Reshaping a nanobody against an HxlR-type helix-turn-helix protein

A surface that mixes charged and oily groups poses an awkward chemical problem. A binder has to cover the nonpolar patches while giving each nearby charge either a partner or access to water. The site on this target, an HTH hxlR-type domain-containing protein, is such a surface: arginines, a lysine and a glutamate lie among tyrosines, prolines and aliphatic side chains.

The target sequence: MSKKCPIEYTISLISGKWKIMLIKELSKEPMRYGELLKEIPIISPKVLVQHLRELEKDKLIKREIFPEIPPRVEYSLSDKGRSLYNIFLELRKWGLAEDNEELVECNFCKKCQILL

The starting nanobody: QVQLVESGGGLVQAGGSLRLSCAASGFTFSDYEMAWFRRAPGKEREFVAAIMWSDGSTYYADSVKGRFTISRDHAKNTVSLQMNSLRPEDTAVYYCAAVWEIYDNFASEEEYDYWGQGTRVTVSA

Here is the predicted structure of the unmutated complex.
């Protein structure tokens, strides 16, 4: 088994365009699939499902199935996912220090209450 | 490509048992959410049972709860439906279905992307 740098491992779990956005949205409250589509309207339905499954497999989010009538599914941030908060904070601080005019201001999220 | 093939249907007397099997080619059942649906004569297709990818949790329609058991065999790449205490109203064509992730309603046929051709079950009085 090859060893992986812990930083490389951590980045591999959250890399890509969509995973950070999903984690930020799910930090607010449990959400259904349709609510996530509404909050991130540029993601395609198929890509959303794919990324939810990846985050679930990595245990960063939870899927809860309610067998009511009709049944429903909610996604939420796991404890492991919530523990990324300080990492995201430090990444943002580092990026802001670059004073790079090409960076768009990261409105963490007006609707997002990641545990800052 | 993905193919689902049901087997095990037939004629059985009320109170009897049957075991349906669904074999997959083109994917591994353990990576997918799987379900059984059925269509009785003159009716719309209805949910019977589902088994979840993540933890193997199972869900059943009220009409079959306690009598039917969904399970999977990872070694054979199959999903099965054990049907006990069969009744004439269980007479239907039974369909195997699969999807990558259930994201809303496991009882809605619209959530499932892949479907078998069906196997007929007839329960005589």
């Amino acid at each position: 088994m090859s060893k992986k740098c812990p930083i490389e491992y951590t980045i591999s779990l959250i890399s890509g365009k969509w995973k950070i956005m999903l984690i930020k949205e799910l930090s607010k409250e449990p959400m259904r699939y349709g609510e996530l589509l509404k909050e991130i309207p540029i993601i395609s339905p198929k890509v959303l499902v794919q990324h939810l499954r990846e985050l679930e497999k990595d245990k960063l989010i939870k899927r809860e199935i309610f067998p009511e009538i009709p049944p429903r599914v909610e996604y939420s941030l796991s404890d492991k996912g919530r523990s990324l908060y300080n990492i995201f904070l430090e990444l943002r601080k580092w990026g802001l220090a670059e004073d790079n005019e090409e960076l768009v201001e990261c409105n963490f999220c007006k609707k997002c209450q990641i545990l800052l | 490509q993905v193919q689902l093939v049901e087997s095990g249907g037939g004629l059985v007397q009320a109170g009897g048992s049957l075991r349906l099997s669904c074999a997959a080619s083109g994917f591994t059942f353990s990576d997918y959410e799987m379900a059984w649906f059925r269509r009785a004569p003159g009716k719309e297709r209805e949910f019977v049972a589902a088994i979840m990818w993540s933890d193997g949790s199972t869900y059943y329609a009220d009409s079959v709860k306690g009598r039917f058991t969904i399970s999977r065999d990872h070694a054979k790449n199959t999903v099965s439906l054990q049907m006990n205490s069969l009744r004439p109203e269980d007479t239907a064509v039974y369909y195997c279905a699969a999807v990558w992730e259930i994201y809303d309603n496991f009882a809605s046929e619209e959530e499932y992307d892949y479907w078998g051709q069906g196997t007929r079950v007839t329960v005589s009085a």

Every structure is computed, and every verdict on binding is predicted from a modelled interface rather than measured. Residues are numbered sequentially along each chain, without an antibody numbering scheme.

All three of the nanobody's binding loops meet the target. CDR1 reaches the target's R53, on a helix, and R63, on a strand. CDR2 lies against the same helix and against the target's I65 and P67. CDR3 stretches from the helix across the strands to the target's R32 and P71, both in loops. This design is the first running best.

What does Y103L do, trading an aromatic ring in CDR3 for a smaller aliphatic group?

Result: The variant is predicted to bind more tightly. Leucine rests against the target's Y33 and V49, just as tyrosine does, so the patch apparently needs neither the ring nor its hydroxyl. Nearby, the binder's E101 loses its packing against the target's V49 and R53. Leucine may simply fit more comfortably, though the contacts do not show where the gain comes from. Y103L is carried forward.

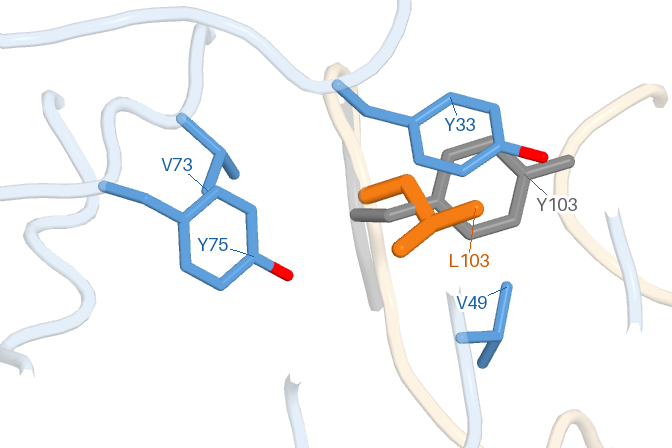
Y103L beside the target's Y33, V49, V73 and Y75, with the old side chain in gray, the new one in orange and target residues in blue. Each close-up shows one of several predicted models, with close polar atoms joined by dashes; the text follows the consensus of the predictions, so the two can differ.

What happens when S54R in CDR2 is combined with L103Y and D104L in CDR3?

Result: The combination is predicted to be highly damaging, and no reliable bound arrangement emerges. In the running best, the binder's D104 forms a salt bridge with the target's R32 and a backbone hydrogen bond with its V73, while the binder's S54 only grazes the target's E56 and R63. Leucine cannot keep that salt bridge, arginine adds bulk and charge, and L103Y undoes the previous gain. Any of these could contribute, and none is kept.

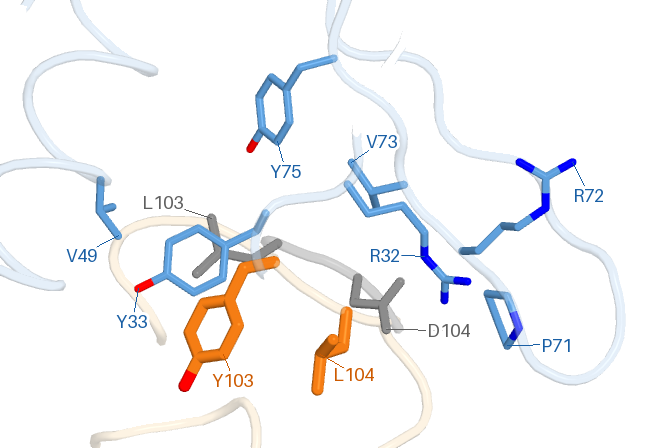
L103Y and D104L, laid onto the earlier design's pose, near the target's R32, Y33, V49 and V73.

How does CDR3 respond to W100Y, D104E and N105D together?

Result: Much weaker binding is predicted, with no dependable placement on the target. Before the change, the binder's W100 lies against the target's R53, D104 pairs with the target's R32, and N105 touches the target's P71. Each substitution looks mild, but together they shrink a ring, lengthen an acid and add a negative charge. Their effects cannot be separated here, and the running best stands.

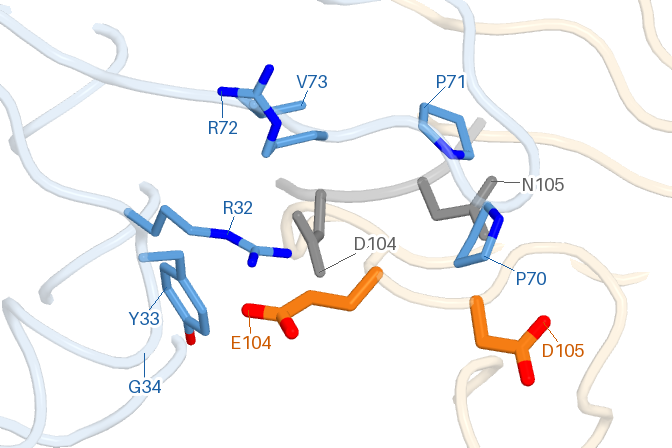
D104E and N105D with the target's R32, P70, P71 and V73.

What about I102T alone, which puts a smaller, more polar residue in CDR3?

Result: This substitution is predicted to be severely damaging and is dropped. The binder's I102 hydrogen bonds to the target's R63 through its backbone, which threonine could also do, yet the variant has no convincing bound position. That contact does not explain the loss. One possibility is that the isoleucine side chain helps hold the loop in shape.

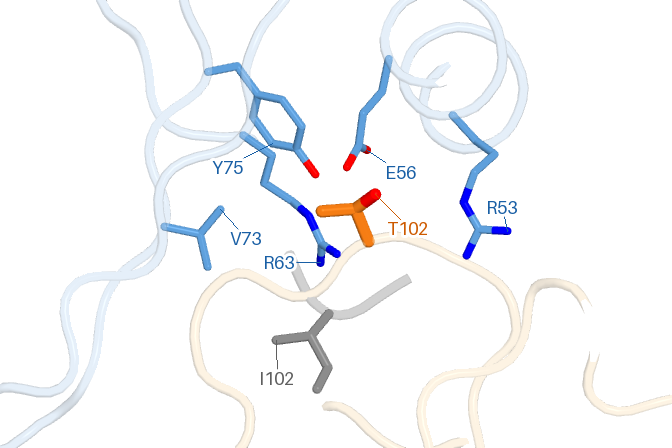
I102T, superimposed on the earlier design's pose, among the target's R53, E56, R63, V73 and Y75.

How does W53Q in CDR2 fare?

Result: The nanobody is predicted to bind far more weakly, so tryptophan stays. The binder's W53 lies across R53, E56 and K57 on the target's helix. Although these residues end in charges, their hydrocarbon stems offer a surface for a broad ring. Glutamine probably covers too little of it, and the modelled complex becomes uncertain.

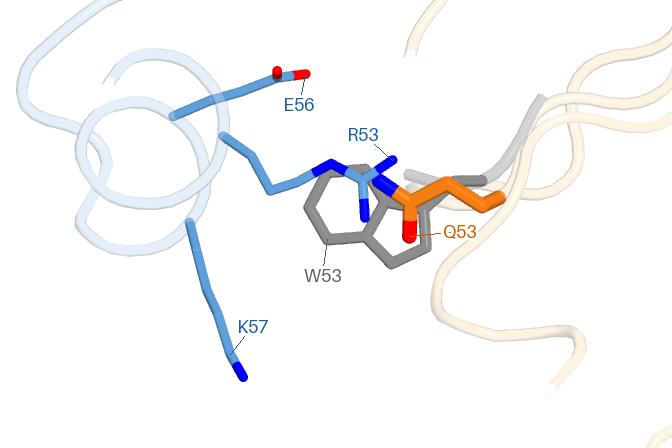
W53Q, laid onto the earlier design's pose, facing the target's R53, E56 and K57.

What follows from E101W, which exchanges a CDR3 acid for a large aromatic?

Result: The exchange is predicted to be very damaging. In the running best, the binder's E101 forms salt bridges with the target's R53 and R63 and a hydrogen bond with its Y75, despite sitting close to the like charge of the target's E56. Tryptophan removes that repulsion, but it also gives up the charge pairing and may crowd the site. No trustworthy pose remains, and E101 is retained.

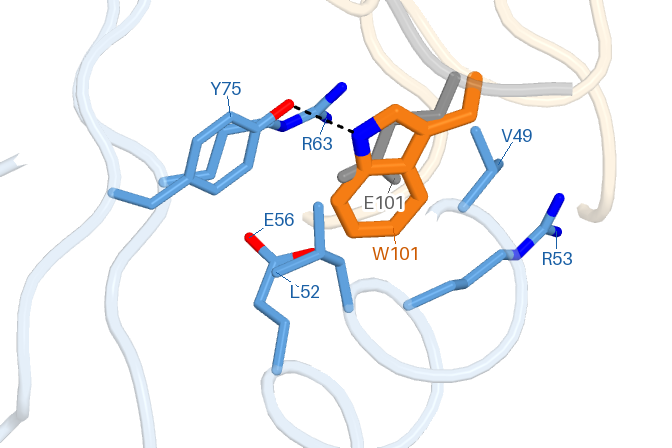
E101W among the target's V49, R53, E56, R63 and Y75.

Does it matter if a CDR3 leucine becomes its isomer, as in L103I?

Result: In this background, the variant is predicted to bind much more weakly. Leucine sits against the target's Y33 and V49, whereas the isoleucine variant cannot be placed with confidence. Isoleucine is similarly oily but branches closer to the backbone, so its fit may depend on how the surrounding binder sits. The running best keeps leucine.

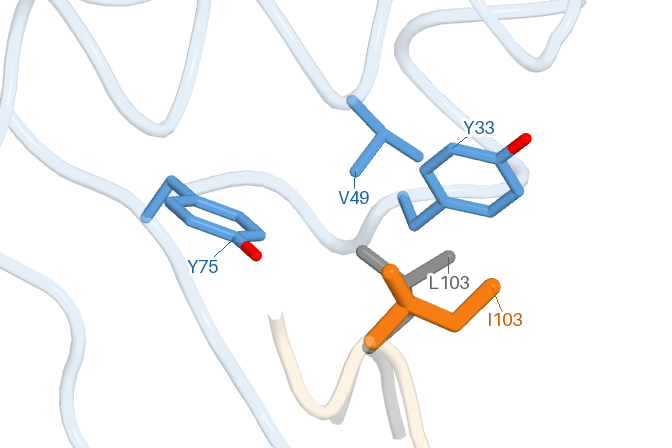
L103I next to the target's Y33, V49 and Y75.

What comes of changing three aromatics at once, with Y59R in CDR2 and W100Y and F106R in CDR3?

Result: The set is predicted to be strongly damaging, leaving no well-defined complex, and is not kept. The binder's Y59 and F106 both cover the target's I65 and P67, and F106 also reaches its P71. Arginines are plausibly a poor match for this nonpolar patch on an already arginine-rich target. However, W100Y also alters the ring beside the target's R53, so the blame cannot be assigned.

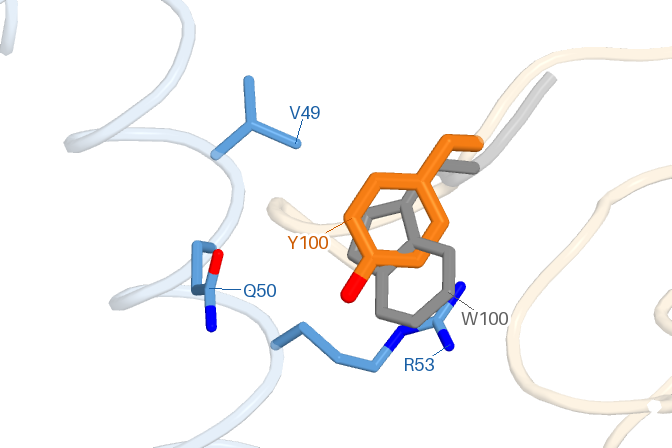
W100Y, placed on the earlier design's pose, with the target's V49, Q50 and R53.

How do I102R, L103I and F106M behave as a group in CDR3?

Result: Predicted binding is far weaker, and the running best is unchanged. The original residues meet the target at R63, at Y33 and V49, and at I65, P67 and P71, respectively, but the variant finds no settled position. L103I alone is already damaging in this background, so the result says little about the new charge at 102 or the missing ring at 106.

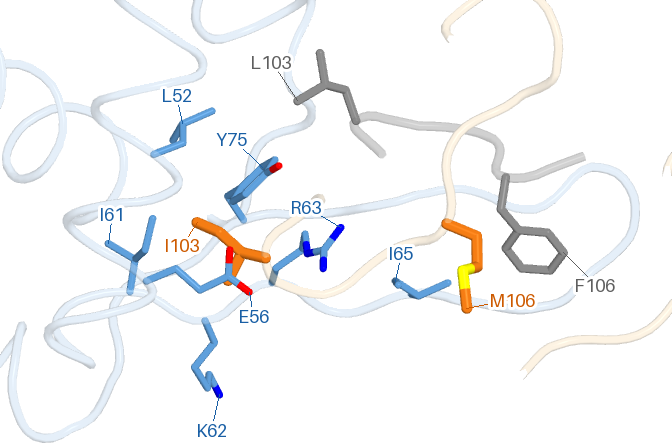
L103I and F106M, laid onto the earlier design's pose, with target residues including E56, R63, I65 and Y75.

What is the effect of E33D, which shortens a CDR1 acid by one carbon?

Result: E33D is predicted to be advantageous and joins Y103L in the running best. Both glutamate and aspartate form a salt bridge with the target's R63, so no new contact accounts for the gain. The shorter side chain may hold its charge at a better distance, or have less flexibility to give up on binding.

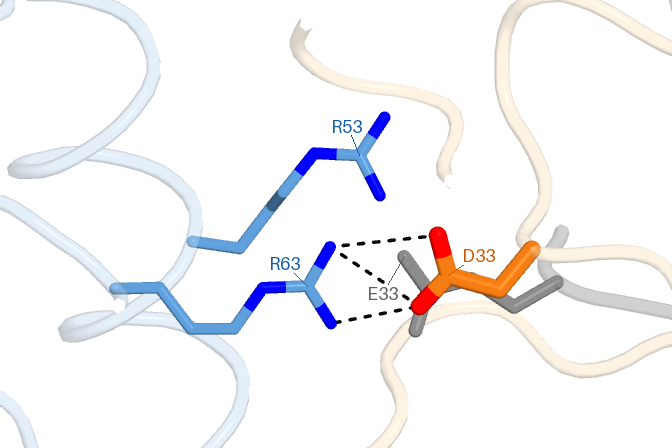
E33D beside the target's R53 and R63.

What if E101Q replaces a CDR3 acid with its neutral amide?

Result: The variant is predicted to bind much more weakly and is set aside. The binder's E101 pairs with the target's R63 and hydrogen bonds to its Y75. Glutamine has nearly the same shape and can still form hydrogen bonds, yet it yields no reliable complex. Together with E101W, this suggests that the negative charge itself matters, even with the target's E56 close by.

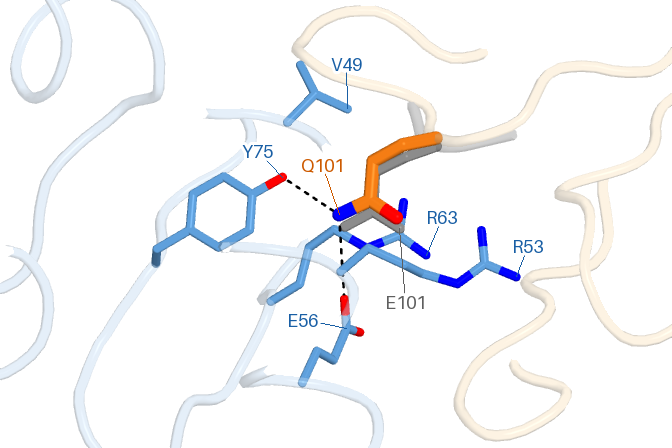
E101Q among the target's V49, R53, E56, R63 and Y75.

Where does W100M lead, with a flexible chain in place of a CDR3 ring?

Result: The substitution is predicted to be tolerated, with binding about the same. Methionine keeps both the backbone hydrogen bond to the target's R53 and the packing against it. Elsewhere, the binder's D31 gains a salt bridge to the target's K57, S54 a hydrogen bond to the target's E56, and E101 contact with the target's R53, while the binder's A107 leaves the target's P71. These shifts bring no clear net benefit, so W100 stays.

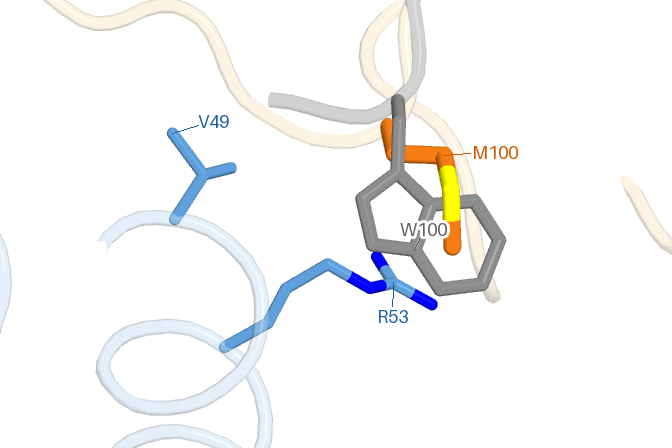
W100M beside the target's V49 and R53.

How does N105D in CDR3 perform on its own?

Result: Weaker binding is predicted, and asparagine is retained. Aspartate still touches the target's P71, and the binder's D31 even gains a salt bridge with the target's R53, so the contacts alone do not explain the decline. A likely cost is that proline offers the new charge no partner, while the binder's neighbouring D104 is already negative.

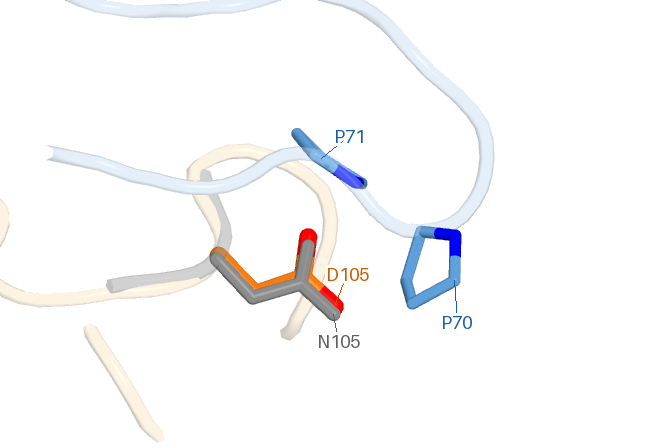
N105D next to the target's P70 and P71.

What do F29V in CDR1 and L103G and D104E in CDR3 do together?

Result: They are predicted to be highly damaging, with no credible bound pose, and are not carried forward. The binder's F29 has no consistent contact with the target. Glycine at 103 removes the side chain that covers the target's Y33 and V49 and may loosen the loop, while a longer acid at 104 could misalign the pairing with the target's R32. Both explanations are plausible, but neither is isolated.

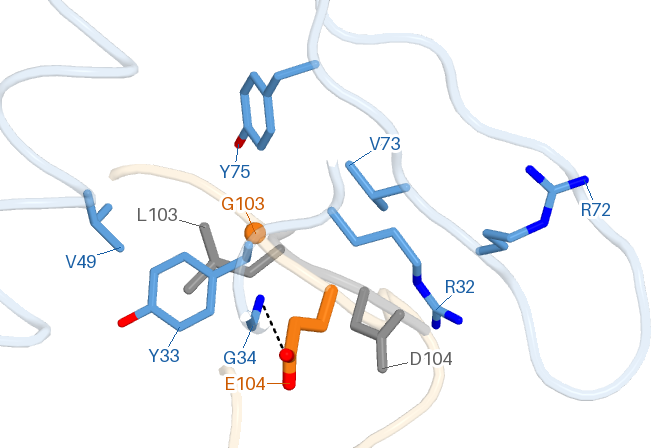
D104E and L103G with the target's R32, Y33, V49 and V73.

And what does F29V do alongside S54I in CDR2 and L103I in CDR3?

Result: This variant is predicted to bind more tightly and becomes the running best. The binder's V29 makes no lasting target contact, and I54 only brushes the target's E56 and K57, where serine brushes E56 and R63. The binder's I103 keeps contact with the target's Y33 but not its V49, which the binder's E101 now touches. L103I is very damaging in the earlier background, so F29V, S54I or the intervening E33D presumably changes how it fits. The contacts do not reveal which, and no single substitution can take the credit.

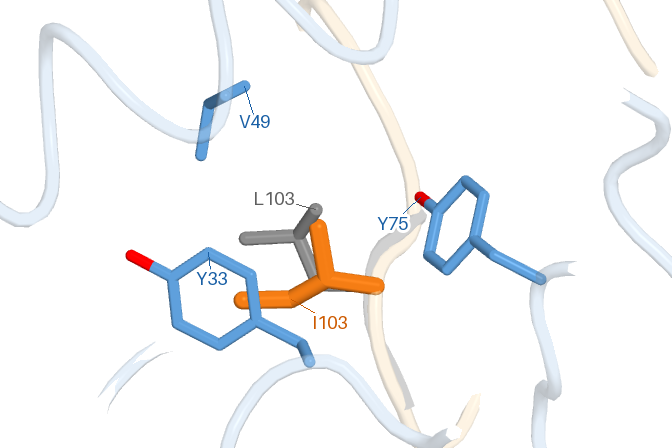
L103I with the target's Y33, V49 and Y75.

The overall best design differs from the start by F29V, E33D, S54I and Y103I. It is predicted to bind far more tightly than the starting nanobody, with moderate confidence in the modelled interface.

Its sequence: QVQLVESGGGLVQAGGSLRLSCAASGFTVSDYDMAWFRRAPGKEREFVAAIMWIDGSTYYADSVKGRFTISRDHAKNTVSLQMNSLRPEDTAVYYCAAVWEIIDNFASEEEYDYWGQGTRVTVSA

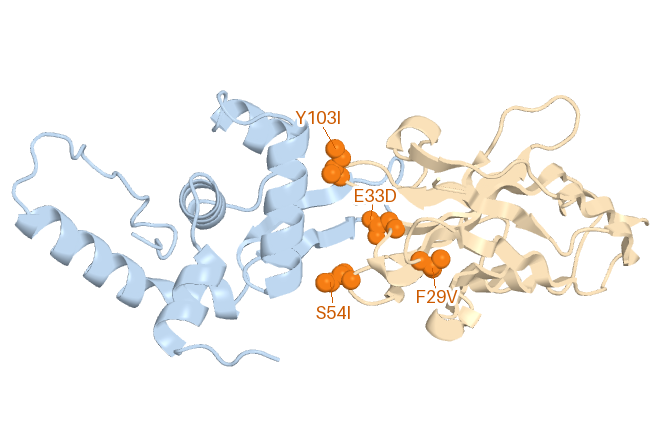
The whole final complex, with the target in pale blue, the binder in pale orange and the side chains that differ from the start as orange spheres.

Against this target, the predictions favor well-placed acids facing the arginines. The binder's D33 and E101 both pair with the target's R63, with the shorter acid preferred at 33 and the charge apparently needed at 101. The binder's D104 pairs with the target's R32, although it is only ever changed alongside other residues. Backbone hydrogen bonds from binder positions 31, 100, 102 and 104 complete the polar network.

Around those charges, the predictions favor nonpolar cover: the binder's W53 across the target's helix, tryptophan or methionine at 100, and probably the rings of Y59 and F106 over the target's I65 and P67. Binder position 103 suits an aliphatic side chain against the target's Y33, with the choice of leucine or isoleucine depending on the rest of the sequence. The changes to avoid are neutralizing E101, swapping W53 or I102 for a smaller polar residue, and putting an acid at 105, where it faces a proline with no charge to answer it.